# A helical minibinder against a STAS/SEC14 domain-containing protein

A phenylalanine projects from a short helical stretch of this STAS/SEC14 domain-containing protein from Chloroflexota. With a second phenylalanine on another helix, it forms an aromatic patch bordered by polar side chains. The binder was a 77-residue miniprotein. All structures and outcomes here were computed, with the effect of each edit inferred from modelling rather than measured.

Target: MKYGFRLKENMEVDISYVSDDKIVVVKTHGYADAKSSSEMVKSIMLAMKEHRSLRCLLDHTEINFITGKTIEVFNRPEEIKNTGMPLNVRLAAVIPERYKEHFRFLETVCENRGINYRVFSNNTSAINWLKTE

Starting design: VSERRAKSLREAVKYLLRRIKSYRRFLRSSSSSSSSEEARAALRALREEARQFLEIMRREGVDIEDDEEIRELARLL

Predicted structure:
Amino acid sequence: MKYGFRLKENMEVDISYVSDDKIVVVKTHGYADAKSSSEMVKSIMLAMKEHRSLRCLLDHTEINFITGKTIEVFNRPEEIKNTGMPLNVRLAAVIPERYKEHFRFLETVCENRGINYRVFSNNTSAINWLKTE
Amino acid sequence: VSERRAKSLREAVKYLLRRIKSYRRFLRSSSSSSSSEEARAALRALREEARQFLEIMRREGVDIEDDEEIRELARLL
Repeated sequence: MKYGFRLKENMEVDISYVSDDKIVVVKTHGYADAKSSSEMVKSIMLAMKEHRSLRCLLDHTEINFITGKTIEVFNRPEEIKNTGMPLNVRLAAVIPERYKEHFRFLETVCENRGINYRVFSNNTSAINWLKTE
Repeated sequence: VSERRAKSLREAVKYLLRRIKSYRRFLRSSSSSSSSEEARAALRALREEARQFLEIMRREGVDIEDDEEIRELARLL
């Protein structure tokens, strides 16, 4: 009998599209770090380009742990711009309460760089904001 | 430095201050254990990050004298 041994923690990223609302929906699970966050941003950009969408819902409520350096989060807005994501895209993040300060910091640095990223405590508020004209 | 960048740098320092204070509270309420050792390591890493941001602010001429939270952070390093 051989015991299994897990050496790596990953963020799982599920991307779908809700055509009626023109919303790219991203649901994340597990461990967030700088590398997995960078890969997620690239995947979001590709999905939004594929569907010609300007609305993204990021459901982070199943994130269990966030790692990485503050300087990496501080620089995230430049990374987003470097993917070519249009500045009129709306990114609505639904967040777990235990990481509220982390996501609000990301919201602030995004806003200061002209990236329309906003934090919400529930899906209803996030979707309402995404659909506002 | 632009006003928007200065604002972002100040927010990074305030964010680090809140995290440092949380670990300090945890360590005051905890006895010796493996979770305390992990918290001490995290606290050291956060202090180093805070020093990095304060140095960036000083080099870029971001005024910190009128912000009590930033002064508090400096005292906790």

The binder's first helix lay across the target's F74 and F105, reaching from N112 to E101. Its second helix met target residues K69, T70, I71 and F74. Each variant was built on the working design, the best found up to that point, and compared with it.

## Y15->F/F53->K

Binder Y15 rested against the target's T70, E101, H102 and F105, and binder F53 against T70, I71 and F74. Predicted affinity was far lower with this pair, and no reliable pose emerged. A charged lysine probably suited the nonpolar I71 and F74 poorly, though the loss of the tyrosine hydroxyl could also have contributed.

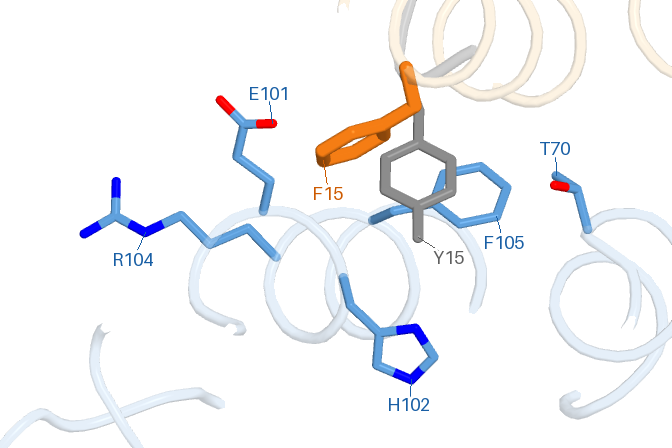
Y15->F beside target T70, E101, H102 and F105, with the old side chain gray, the new one orange and target residues blue. Only one of the repeated predictions is pictured each time, with dashes for its possible hydrogen bonds; the text follows the consensus of the predictions, so the two can differ.

## S8->Q/L16->M

Binder S8 touched target F74 and hydrogen-bonded to N112, while L16 leaned on T70. The variant was a much poorer predicted binder and could not be placed with confidence. Both replacements were longer and more flexible, and either might have disturbed a close fit.

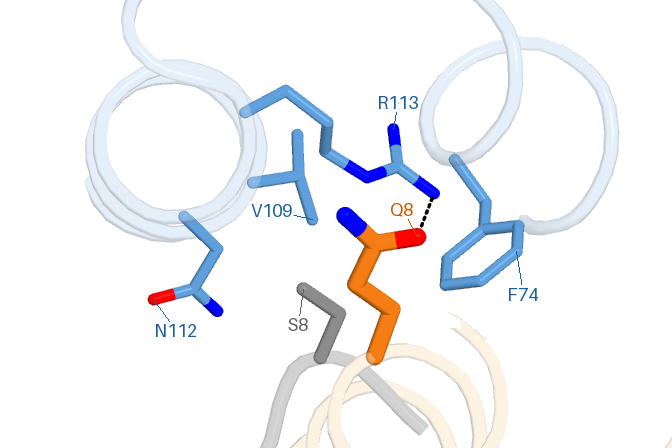
S8->Q with target F74, V109, N112 and R113.

## Y15->K

This edit traded the binder's tyrosine, which spanned target T70, E101, H102 and F105, for lysine. Predicted affinity was lower. Only the F105 contact survived, suggesting that a slender chain could not cover the same surface as a ring, even with acidic E101 nearby.

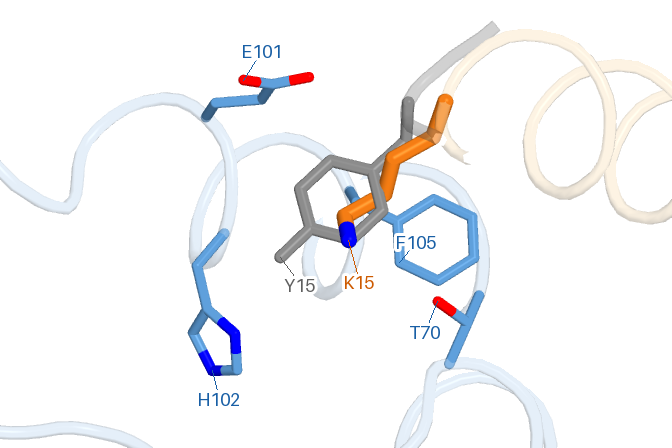
Y15->K with target T70, E101, H102 and F105.

## Y15->S

Serine kept a hydroxyl at the same position but removed the ring that lay against target F105 and its neighbors. Predicted affinity fell steeply, and the pose became uncertain. A small polar group apparently could not stand in for aromatic bulk.

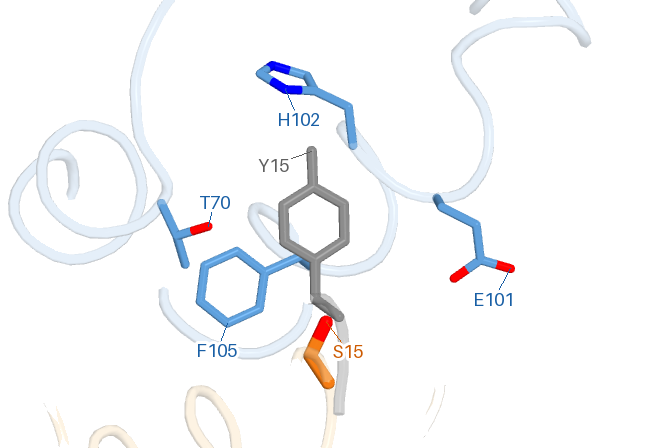
Y15->S with target T70, E101, H102 and F105.

## E11->K

Binder E11 lay against target T108, and this edit reversed its charge. The result was a poorer predicted binder. K11 touched both F105 and T108, and binder E49 gained a hydrogen bond to the I71 backbone, but binder K7 lost its contact with N112. These mixed changes offered no clear explanation.

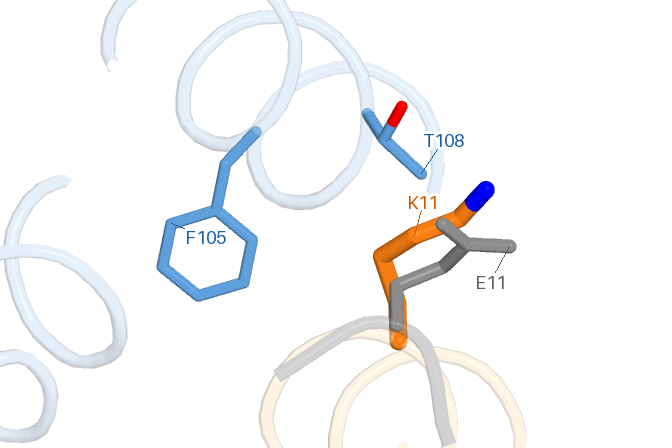
E11->K with target F105 and T108.

## E11->M

Methionine put an uncharged chain in place of the glutamate beside target T108. Predicted affinity was much lower. M11 still touched T108, so the contacts did not account for the drop.

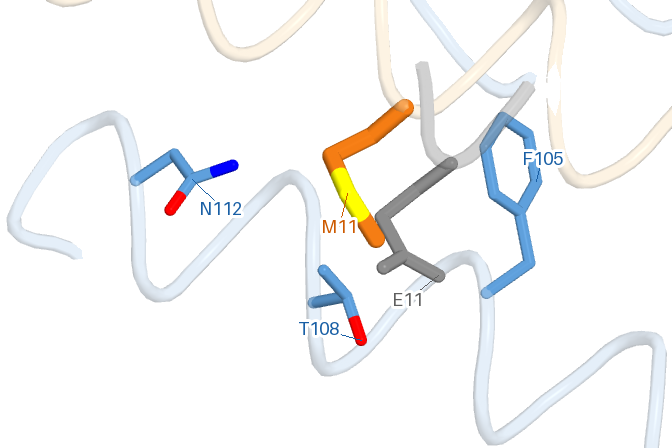
E11->M with target F105, T108 and N112.

## R5->M/I56->V

Binder R5 only grazed target F74, as I56 did I71. Together the edits lowered predicted affinity. M5 settled against F74, while the shorter V56 had no lasting contact with the target. Any benefit from methionine may have been outweighed by losing the arginine or trimming the isoleucine.

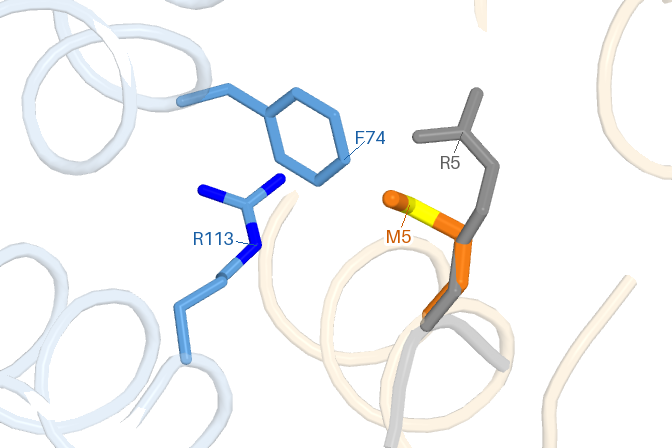
R5->M with target F74 and R113.

## Q52->L

Binder Q52 brushed the target's I71. With leucine there, predicted affinity was essentially unchanged, and the variant was not kept. L52 did pack against I71, a natural nonpolar pairing, but this contact seemed to add little.

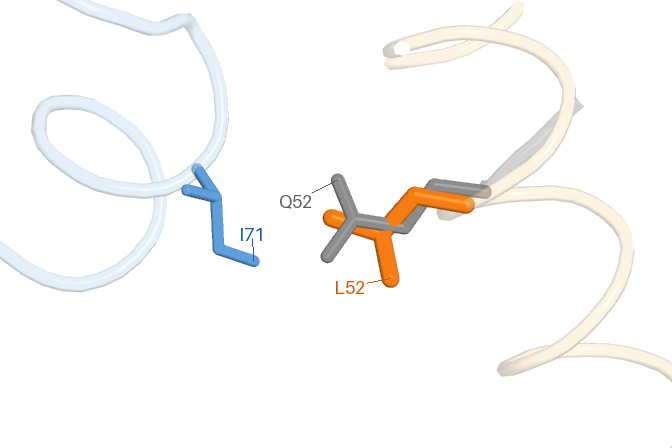
Q52->L with target I71.

## Y15->F/R18->N

Binder Y15 covered target T70, E101, H102 and F105, and R18 lightly touched E101. This variant was a poorer predicted binder. F15 retained the tyrosine's contacts, whereas N18 made no consistent contact. The cost could have come from the missing hydroxyl or from removing a positive charge near E101. The intact pose also pointed to F53->K as the likelier disruption in the first variant.

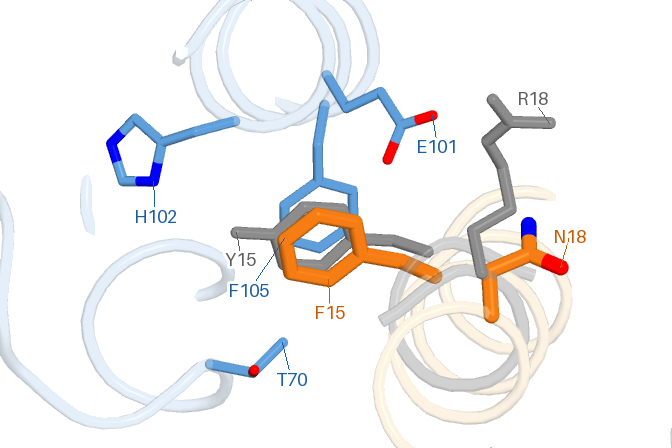
Y15->F/R18->N with target T70, E101, H102 and F105.

## L9->M/A12->P

Binder L9 sat against target F74, and A12 against F105. Predicted affinity dropped sharply, with no dependable pose. Proline lacks the backbone NH needed within a helix and may have distorted this one, although its effect was not separated from that of methionine.

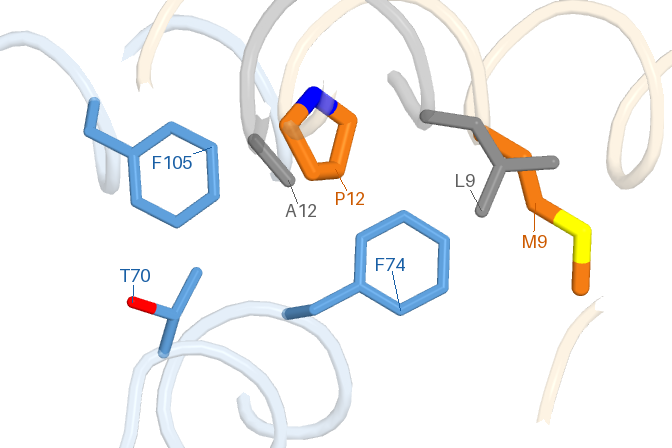
A12->P/L9->M with target T70, F74 and F105.

## A12->I/I56->L

The methyl group of binder A12 met target F105, while I56 skimmed I71. The pair gave a far poorer predicted binder whose placement was unresolved. Branched isoleucine may have been too bulky where the helix approached F105, but I56->L could not be excluded as a cause.

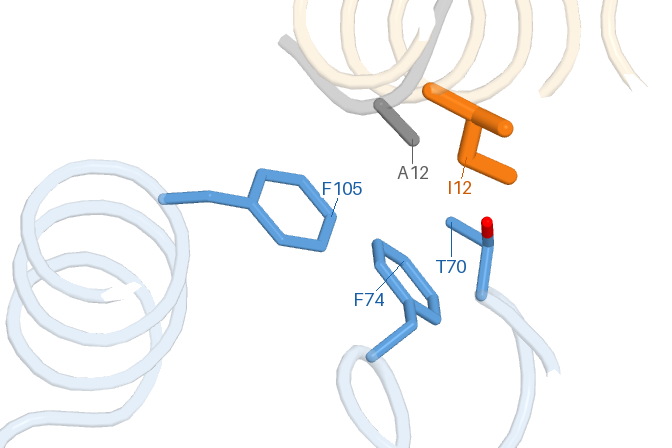
A12->I with target T70, F74 and F105.

## F53->M

Here the binder ring contacting target T70, I71 and F74 was changed on its own. Predicted affinity was far lower, and the model found no convincing pose. Since methionine is also hydrophobic, the site probably favored the broad, rigid shape of phenylalanine.

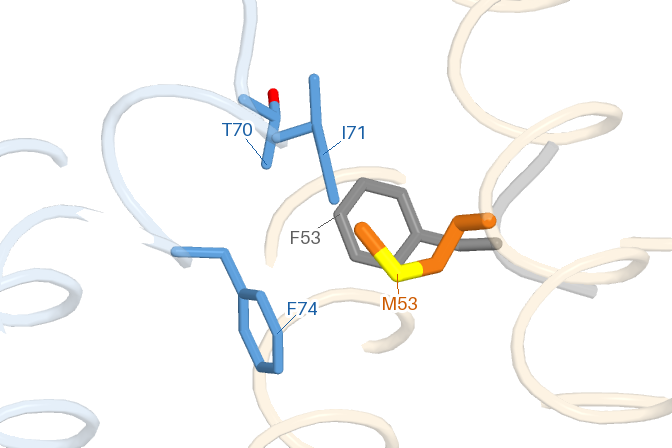
F53->M with target T70, I71 and F74.

## Q52->E/F53->L

Binder Q52 sat at the edge of target I71, next to the F53 ring that also reached T70 and F74. The outcome was a much poorer predicted binder, without a settled pose. This fitted a preference for a ring at 53, though the new charge at 52 may have shared responsibility.

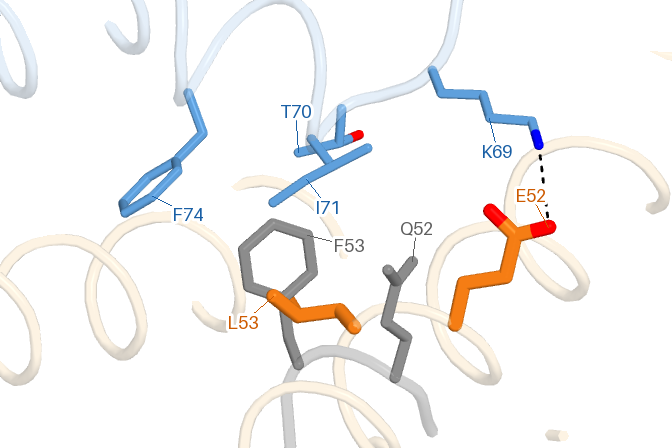
F53->L/Q52->E with target K69, T70, I71 and F74.

## E49->D

Binder E49 touched target K69 and T70, hydrogen-bonding to both the backbone and side chain of T70. Shortening it by one methylene made predicted affinity far higher, and this variant became the working design.

D49 kept its hydrogen bonds and packing with T70 but no longer touched K69. Elsewhere, binder E11 gained a hydrogen bond to N112, A12 reached F74, and Q52 packed against I71. Binder K7 lost N112, and Y15 lost H102. A carboxylate is well suited to accepting hydrogen bonds from a backbone NH and a threonine hydroxyl. The shorter, less flexible aspartate plausibly did so while letting both helices seat more favorably.

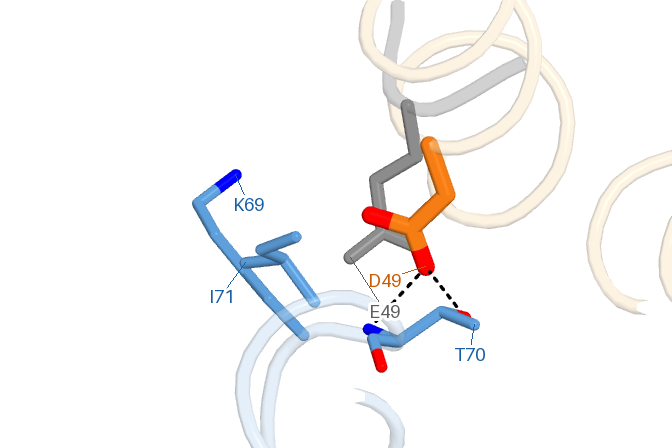
E49->D with target K69, T70 and I71.

## L16->F/F53->I

In the new working design, binder L16 touched target T70, and F53 lay against T70, I71 and F74. These edits left predicted affinity much lower and the pose undetermined. A ring at 16 apparently did not make up for the one removed at 53, and may itself have crowded T70.

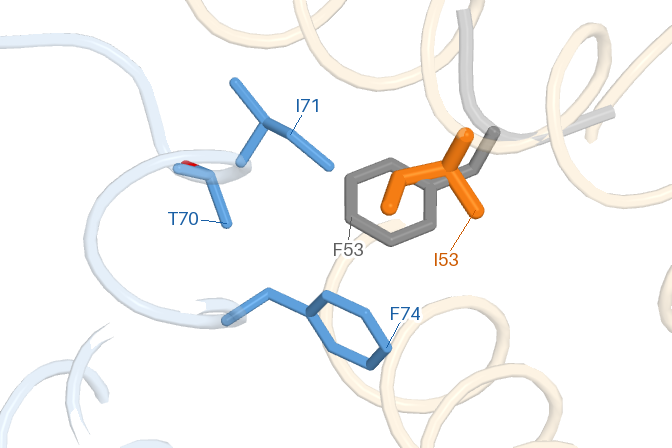
F53->I with target T70, I71 and F74.

## A6->K/E11->A

Binder A6 had no persistent target contact, while E11 touched T108 and hydrogen-bonded to N112. The variant was a better predicted binder, and both edits were carried forward.

A11 gave up the hydrogen bond but contacted both F105 and T108, and K6 made no stable contact. Binder Y15 regained H102, while A12 lost F74. A compact, helix-favoring alanine may have fitted better than the long glutamate, lysine or methionine. However, K6 could have acted through the binder's charge or stability, so neither edit alone could be credited.

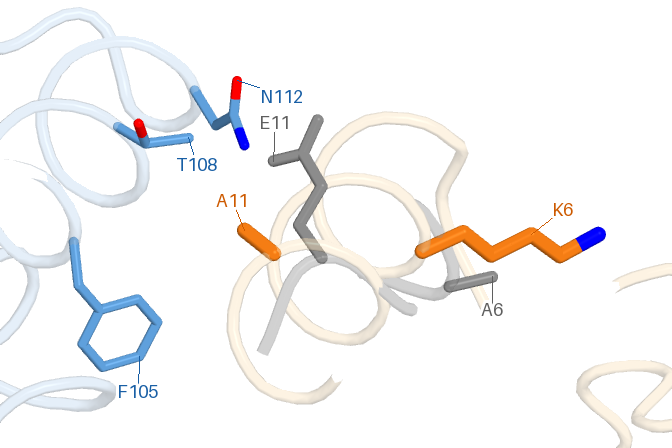
E11->A/A6->K with target F105, T108 and N112.

## S8->N/V62->I

Binder S8 still touched target F74 and hydrogen-bonded to N112, while V62 lay in a loop with no regular target contact. Predicted affinity was lower. N8 kept the serine's interactions and added packing against N112, I62 remained out of contact, and binder A11 lost F105. The larger side chain at 8 may have nudged the helix outward, though an effect of the loop edit remained possible.

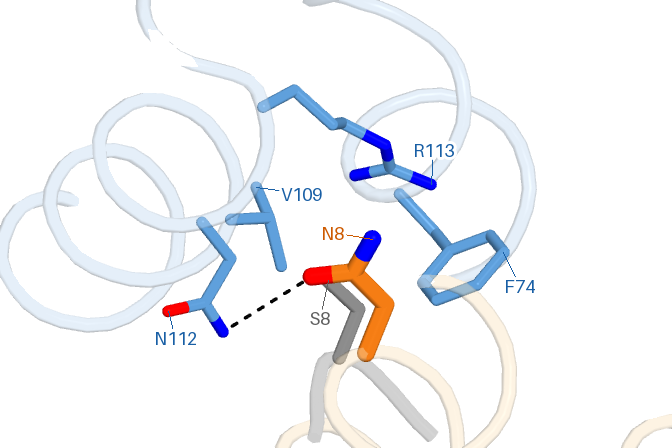
S8->N with target F74, V109, N112 and R113.

## What the predictions favor

The best design overall carried A6->K/E11->A/E49->D. It was a far better predicted binder than the starting design, with a confidently modelled interface.

Final design: VSERRKKSLRAAVKYLLRRIKSYRRFLRSSSSSSSSEEARAALRALREDARQFLEIMRREGVDIEDDEEIRELARLL

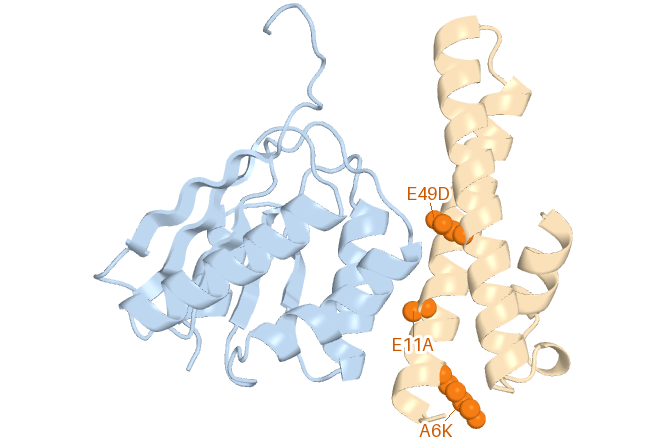
The final complex, with the target pale blue, the binder pale orange and side chains that differ from the start as orange spheres.

The predictions favor aspartate at binder position 49, hydrogen-bonded to target T70, together with aromatic rings on both helices. Binder F53 covers T70, I71 and F74, and Y15 covers T70, E101, H102 and F105. Single edits support each of these choices.

Along the first helix, the predictions lean toward small residues: serine at 8 beside F74 and N112, and alanines at 11 and 12 against F105. Binder L9 and L16 add nonpolar packing on F74 and T70, while R5, R18 and Q52 line the rim. These preferences are less certain, since they rest mostly on paired edits.

The changes to avoid are removing either ring, putting lysine or methionine at 11 and, more tentatively, enlarging 8 or 12 or placing proline in the helix. Extra hydrophobic contact at the rim brought no predicted gain. This target appears to favor a close fit, with broad rings and short side chains between them.